# Fitting a minibinder to a Roadblock/LAMTOR2 domain

How does a small protein hold a surface that is partly oily and partly polar? This site, on a Roadblock/LAMTOR2 domain-containing protein from an Acidobacteriota bacterium, combines hydrophobic side chains, charged groups and a β-strand backbone. Burying the oily parts pays, while burying polar groups without partners carries a cost.

Target sequence: MFREILVRLLNDVKGAQWAIVVAGDGVPVDASSEAGVLSAETLAAEYALFVRACQRVLAKTAGGELQGFELLTDRGKVVLETLTPEYFLLMGLESQGYTGQARFEILRARSLLERELVV

Starting binder, 70 residues: SPAEKIEFIKKNKPKKAIKILREWAAELEGELTWRIDDKGNLVISIVFPNAEKLSQFMKYFVEQAAKLPN

The predicted pose of the binder on its target:
């Protein structure tokens, strides 16, 4: 499954705390966390609703296809990158983590992640 | 070419999306910035003062997006 790839991402991305592969309907496919309890089900459901809303906005404004986004707070950062039209990867970073590095590493891993999503 | 880039920017409908997103983010004290990355993608970043505002924004965003006309 995706576990080995997710673990590698957490090791390669500075400040990464957790990563979740999520289906478009909000089901977490697999997850990895370096610290504490992760509610992958809650995060996946919340972010899947947000992704669908983003896609709706882009469709209404002829803005193209959602590739990803970054959301930043005083406690940390969240990065999302689409993997396929039906799946996305969600990653949480410490506040000092680098979203650009995270996006780069996720894109490097994308082909491996896509192969795992093909049955 | 510079002329092609200028024309693309003028025709770029993400201006409407960016305006909408900035207005919605501001409701939850979110500050939107944007940039073009090395591959030409529009990258949007929204900074919130704390995690509570981010959580509220996500719910607000979903509600507002559902109200957009078809």
């Amino acid at each position: 499954m995706f576990r080995e790839i997710l673990v590698r991402l957490l090791n390669d991305v500075k400040g990464a705390q957790w990563a979740i592969v999520v289906a478009g309907d909000g089901v977490p496919v697999d997850a990895s966390s370096e610290a504490g309890v992760l509610s992958a089900e809650t995060l996946a459901a919340e972010y899947a609703l947000f992704v669908r809303a983003c896609q709706r906005v882009l469709a209404k404004t002829a803005g193209g296809e959602l590739q990803g986004f970054e959301l930043l707070t005083d406690r940390g950062k969240v990065v999302l990158e689409t993997l396929t039209p039906e799946y996305f990867l969600l990653m949480g970073l410490e506040s000092q983590g680098y979203t650009g590095q995270a996006r780069f590493e996720i894109l490097r891993a994308r082909s491996l992640l896509e192969r795992e999503l093909v049955v | 070419s510079p002329a092609e880039k200028i024309e693309f920017i003028k025709k770029n409908k993400p201006k409407k999306a960016i305006k909408i997103l900035r207005e919605w983010a501001a409701e939850l004290e979110g500050e939107l910035t944007w940039r073009i990355d090395d591959k030409g993608n529009l990258v949007i970043s929204i900074v919130f003062p704390n995690a509570e505002k981010l959580s509220q924004f996500m719910k607000y965003f979903v509600e507002q997006a559902a109200k957009l006309p078809n």

All structures and outcomes here are computed, and none rests on a binding measurement. Each mutant is made from, and compared with, the working design, the best so far. Substitutions are always in the binder.

## K16→D, R35→W and I46→T

Binder K16 rests on target T61. Binder R35 forms a salt bridge with target E70, near the like-charged R103. Binder I46 touches target L71 and pairs its backbone with target E70 and L72. Is this a gain-of-affinity combination?

No, predicted affinity falls. D16 only grazes the target, W35 has no steady partner, and T46 keeps just its bond to target L72. Lost packing and charge pairing could both contribute. The working design stays.

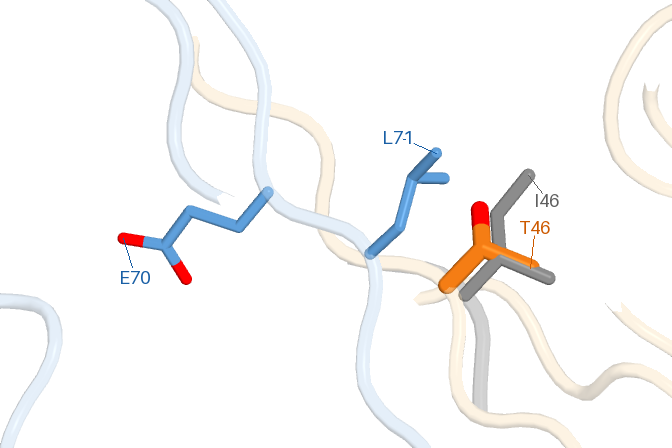
I46→T beside target E70 and L71, with the old side chain gray, the new one orange and target residues blue. Dashes in these pictures mark polar contacts in a single prediction; some don't hold up in repeat predictions, and the text doesn't count them.

## A66→E

Binder A66, in helix 2, grazes target R56. Would glutamate strengthen the binder's grip?

No, the modelled grip weakens, and the mutant is dropped. E66 forms no salt bridge, and binder strand 3 loses contacts with target E70 and L71. The local contacts do not explain that distant loss.

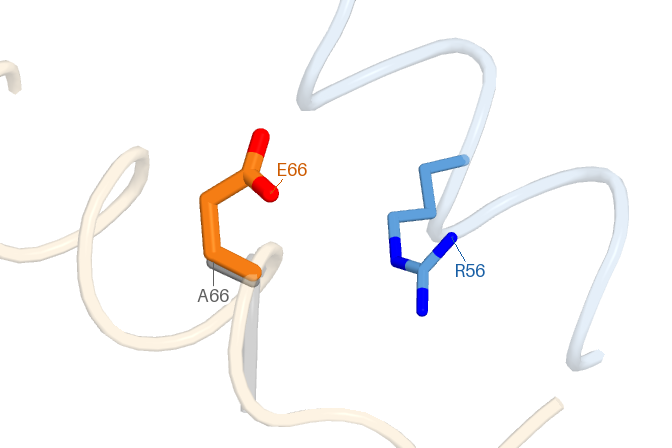
A66→E near target R56.

## F48→A, P69→L and N70→D

Binder F48 pairs its backbone with target L72. In the binder's tail, P69 makes a backbone hydrogen bond to target K60, and N70 bonds to target R56. What happens when all three change?

Predicted binding deteriorates, and the mutant is set aside. It cannot be placed reliably on the target, so contacts offer no explanation.

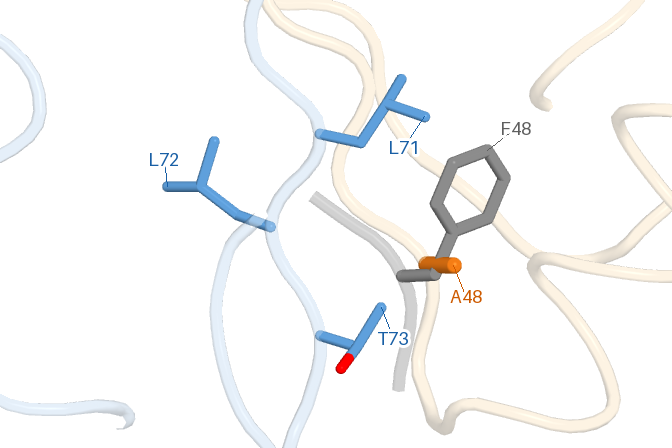
F48→A with target L71, L72 and T73.

## F61→L

Binder F61, in helix 2, lies against target F50, A53, C54 and V57. Is leucine a gain-of-affinity substitution?

Yes, predicted affinity improves greatly, and this becomes the working design. L61 touches only target F50 and A53, while binder K13 gains contact with target G63. A smaller, still hydrophobic side chain may let the helices settle together more comfortably.

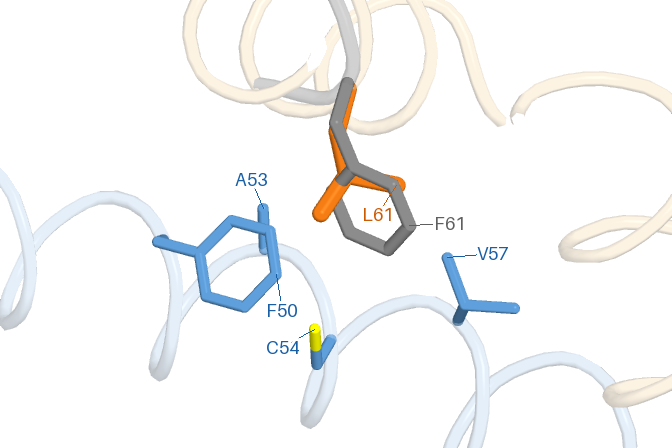
F61→L among target F50, A53, C54 and V57.

## A17→L

Binder A17, in helix 1, now touches target L58. Would leucine tighten the hold?

Yes, it strengthens predicted binding and is carried forward. L17 reaches both target L58 and T61, probably filling space that alanine leaves open. Binder helix 2 gains contacts with target A53 and C54, although the salt bridge to target E70 disappears.

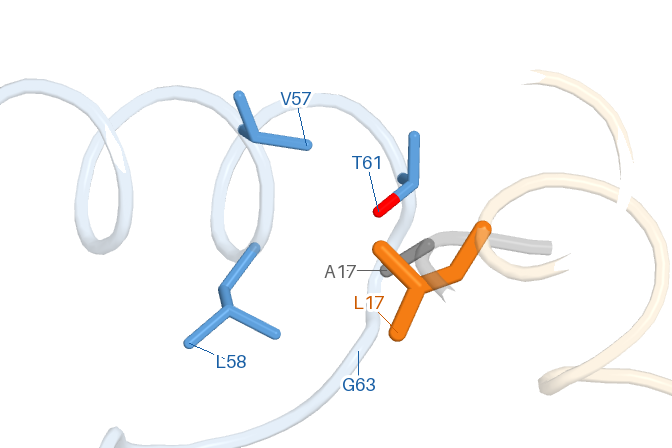
A17→L with target V57, L58, T61 and G63.

## P69→W

Binder P69 bonds through its backbone to target K60. What happens to binding with tryptophan here?

Binding probably deteriorates in the model, so proline stays. W69 merely brushes target R56 and K60, and binder L68 loses its backbone bond to target R56. The bulky ring may unsettle the tail.

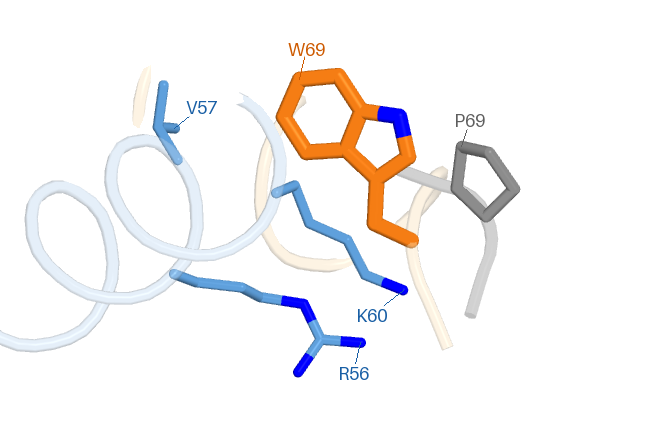
P69→W near target R56, V57 and K60.

## L17→K

Binder L17 sits against target L58 and T61. Does lysine bring a gain in affinity?

No, predicted affinity drops sharply, and leucine is kept. K17 only skims target T61, and neighboring binder K16 loses its packing there. With leucine beating both alanine and lysine, this spot appears to need nonpolar bulk.

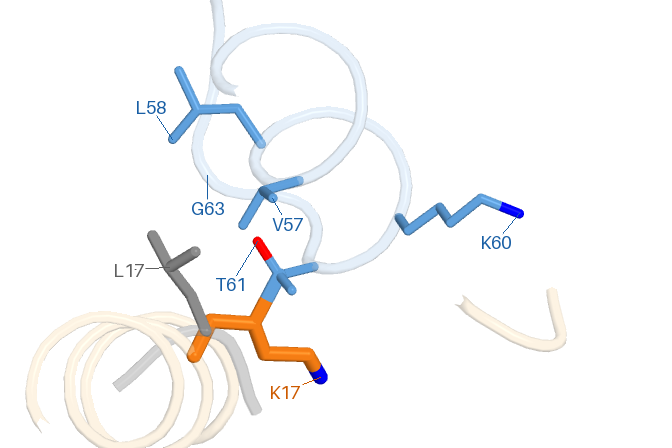
L17→K with target V57, L58, K60, T61 and G63.

## K5→L, K11→P and K13→R

Binder K5 and K11, in strand 1, have no steady target partners, and loop residue K13 grazes target T61 and A62. Would these substitutions strengthen the grip?

Yes, predicted binding is far stronger, and all three enter the working design. The binder shifts its pose, with strand 1 running along the target's strand and binder E4 pairing with target L72. L5 nestles against target F50, F69 and L71, P11 brushes target G63 and G64, and R13 pairs its backbone with target A62. Covering that oily patch plausibly helps, though this mutant cannot apportion credit.

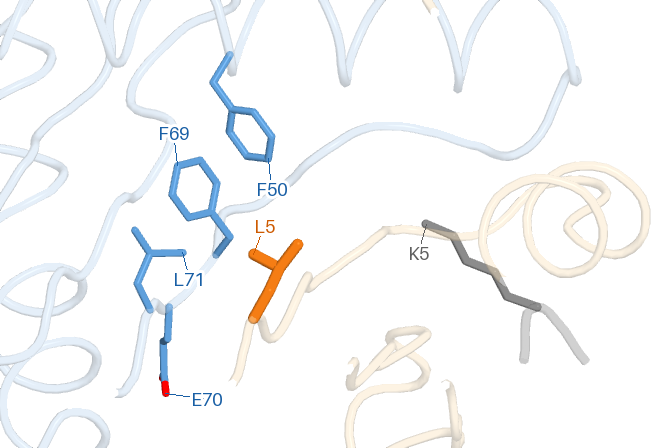
K5→L with target F50, F69, E70 and L71, the old binder laid onto the new pose.

## P69→Q

Binder P69 still bonds to target K60. How does binding respond to glutamine?

Predicted binding stays about level, and proline remains. Q69 keeps the backbone bond that tryptophan lost, suggesting that this bond matters more than the proline ring.

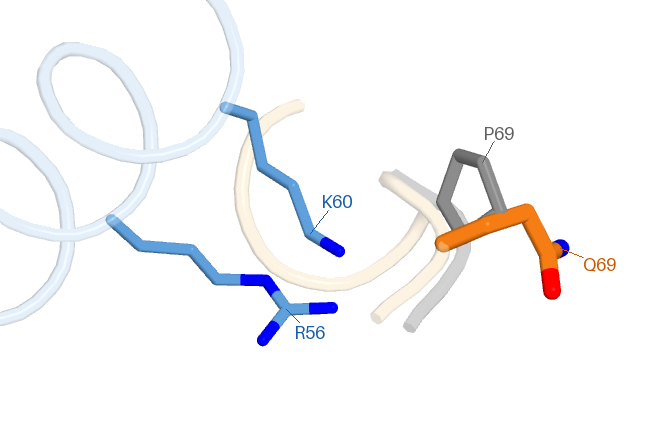
P69→Q near target R56 and K60.

## N12→L, R13→Q and A65→I

Binder N12 and R13 hydrogen-bond to the backbone of the target's A62–G63 loop. Binder A65 touches target A53 and bonds through its backbone to target R56. Is this a gain-of-affinity set?

No, predicted affinity is much lower, and the set is discarded. No reliable pose emerges. Leucine cannot make asparagine's side-chain hydrogen bond, and isoleucine might crowd the helices, but neither explanation is tested alone.

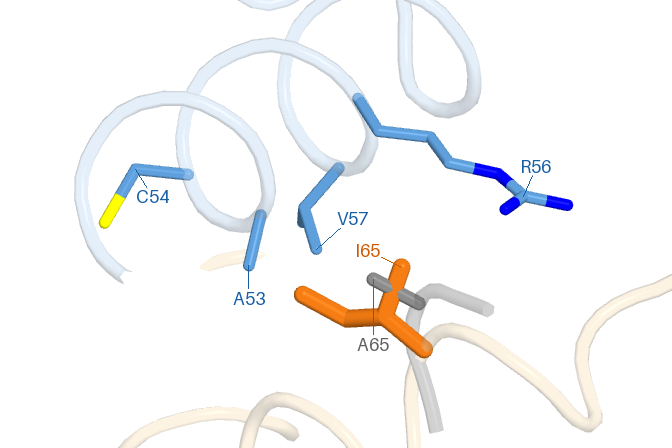
A65→I with target A53, C54, R56 and V57.

## L5→A, A51→V and N70→H

Binder L5 covers target F50, F69 and L71, binder A51 touches target T73, and binder N70 skims target R56 and K60. Would these replacements firm up the grip?

No, the computed grip weakens greatly, and the working design stands. The pose shifts, A5 has no steady contact, and binder E4 leaves target L72. V51 grazes target T73 and R75, while H70 makes a backbone bond to target K60. Losing the leucine is a plausible cause, though not an isolated one.

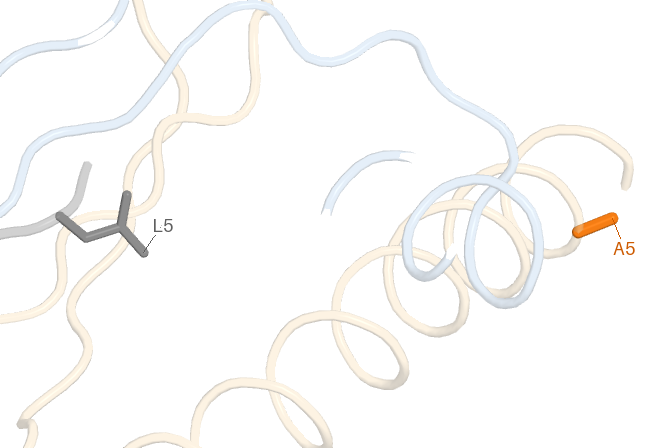
L5→A, with the old binder laid onto the new pose and no target residue close enough to draw.

## L68→E

Binder L68 leans on target V57 and K60 and bonds through its backbone to target R56. What happens when it becomes glutamate?

Predicted binding deteriorates badly, with no trustworthy pose, so leucine stays. Despite the positive charges nearby, this position probably needs a nonpolar side chain to cover target V57.

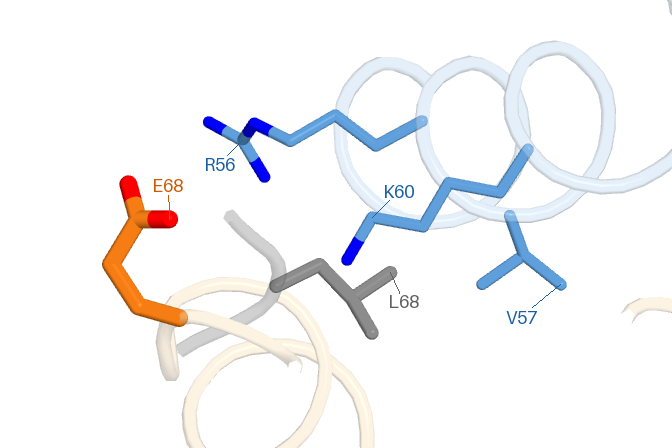
L68→E with target R56, V57 and K60.

## K39→G

Binder K39, in a loop, has no lasting target contact. Is glycine a gain-of-affinity substitution?

No, predicted affinity is essentially unchanged, and lysine remains. G39 has no steady partner either, so there is probably little to gain or lose.

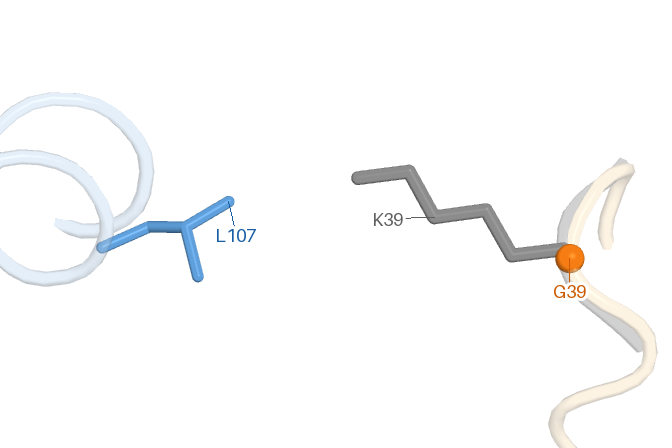
K39→G with target L107.

## E7→Q, N41→P and M58→Q

Binder E7 lightly touches target F50, C54, L66, G68 and F69, and binder N41 grazes target Q67. Binder M58 lies on target F50 and L71. Would this trio strengthen the grip?

No, modelled binding stays roughly where it was, and none is adopted. Q7 and P41 remain marginal contacts. Q58 keeps methionine's partners, perhaps because its length is similar.

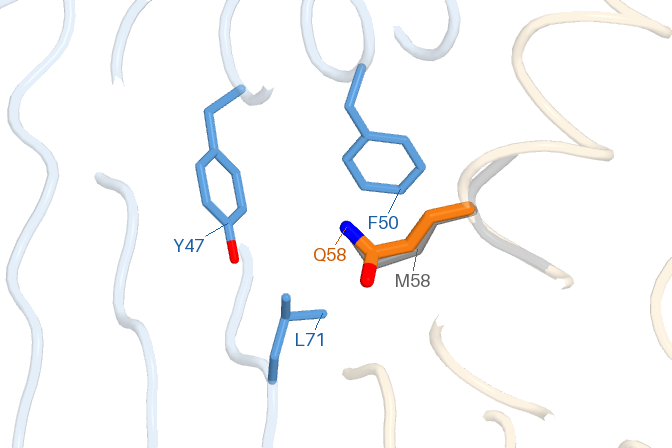
M58→Q with target Y47, F50 and L71.

## R13→L

Binder R13 pairs its backbone with target A62. What becomes of binding with leucine here?

Predicted binding deteriorates sharply, so arginine is retained. L13 has no steady contact and the pose shifts. Binder P14 and N41 gain contacts with target G63 and Q67, but binder S1 and E4 lose target D74 and L72. Arginine may help shape the loop, though a backbone bond alone does not explain the preference.

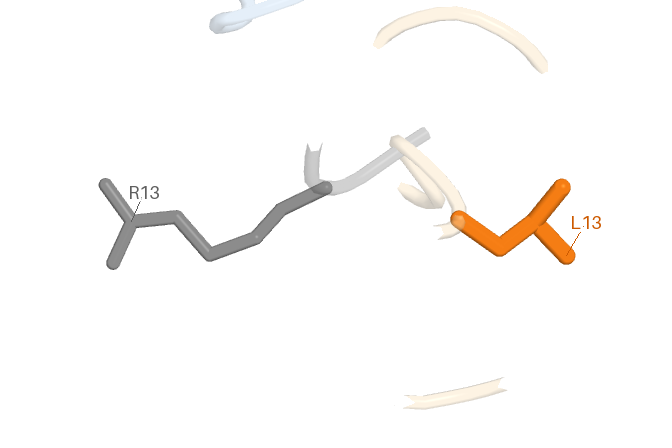
R13→L, with the old binder laid onto the new pose and no target residue near enough to show.

## S1→N

Binder S1, at the chain's tip, touches target D74. Does asparagine bring an affinity gain?

No, computed affinity hardly changes, and serine stays. N1 adds a hydrogen bond to target D74, but at a chain end this may simply replace a bond to water.

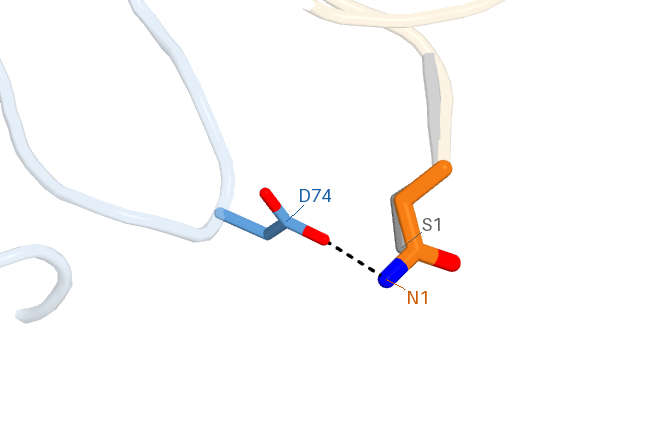
S1→N beside target D74.

## F8→Y

Binder F8 pairs its backbone with target Q67 and G68 and lies over target G68, F69, E70 and R103. Would tyrosine improve the hold?

No, the predicted hold is about the same, and phenylalanine remains. Y8 keeps the backbone pairing and gains a hydrogen bond to target E70 but loses packing with target F69. These effects may cancel.

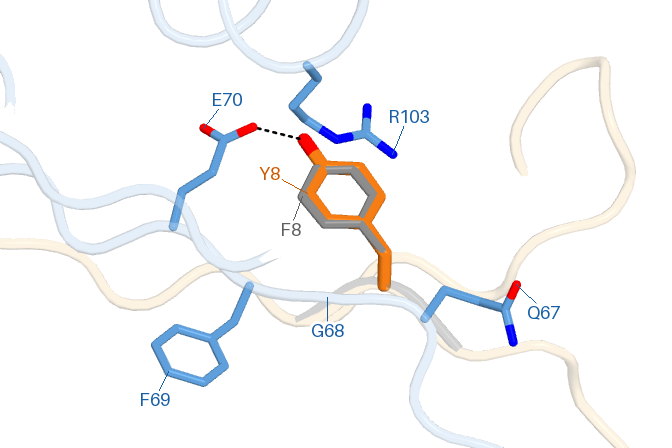
F8→Y with target Q67, G68, F69, E70 and R103.

## P14→Q, K16→Q and N70→D

Binder P14 brushes target G63, binder K16 rests on target T61, and binder N70 grazes target R56 and K60. What happens to binding with these substitutions?

Predicted binding deteriorates greatly, and the mutant is dropped. D70 gains a salt bridge with target R56 and a backbone bond to target K60. However, Q14 and Q16 have no steady contacts, and binder N12 loses its side-chain bond to target A62. Disruption around that loop may outweigh the new charge pair.

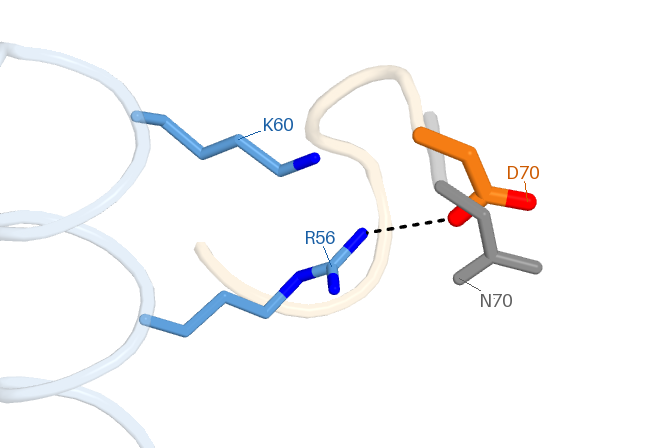
N70→D with target R56 and K60.

## What this target wants from a binder

The best design carries K5→L, K11→P, K13→R, A17→L and F61→L. It is predicted to bind far better than the start, with a confidently modelled interface.

Final sequence: SPAELIEFIKPNRPKKLIKILREWAAELEGELTWRIDDKGNLVISIVFPNAEKLSQFMKYLVEQAAKLPN

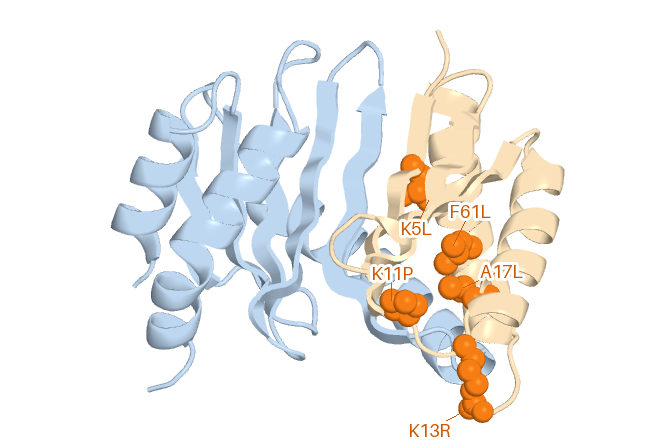
The final complex, with the target pale blue, the binder pale orange and side chains that differ from the start as orange spheres.

The predictions favor a binder strand whose backbone, at positions 4, 6, 8 and 10, pairs along the target from L72 to E65. Either phenylalanine or tyrosine suits position 8. Binder N12 and R13 continue the bonding into the target's A62–G63 loop.

They also favor leucine over the oily patches: binder L5 on target F50, F69 and L71, binder L17 on target L58, binder L61 on target F50, A53 and C54, and binder L68 on target V57. The binder's tail adds backbone bonds to target R56 and K60.

The models argue against lysine at binder position 17, glutamate at 66 or 68, phenylalanine at 61, tryptophan at 69 and leucine at 13. An extra hydrogen bond or salt bridge does not ensure better predicted binding, so preserve the backbone pairing and hydrophobic fit first.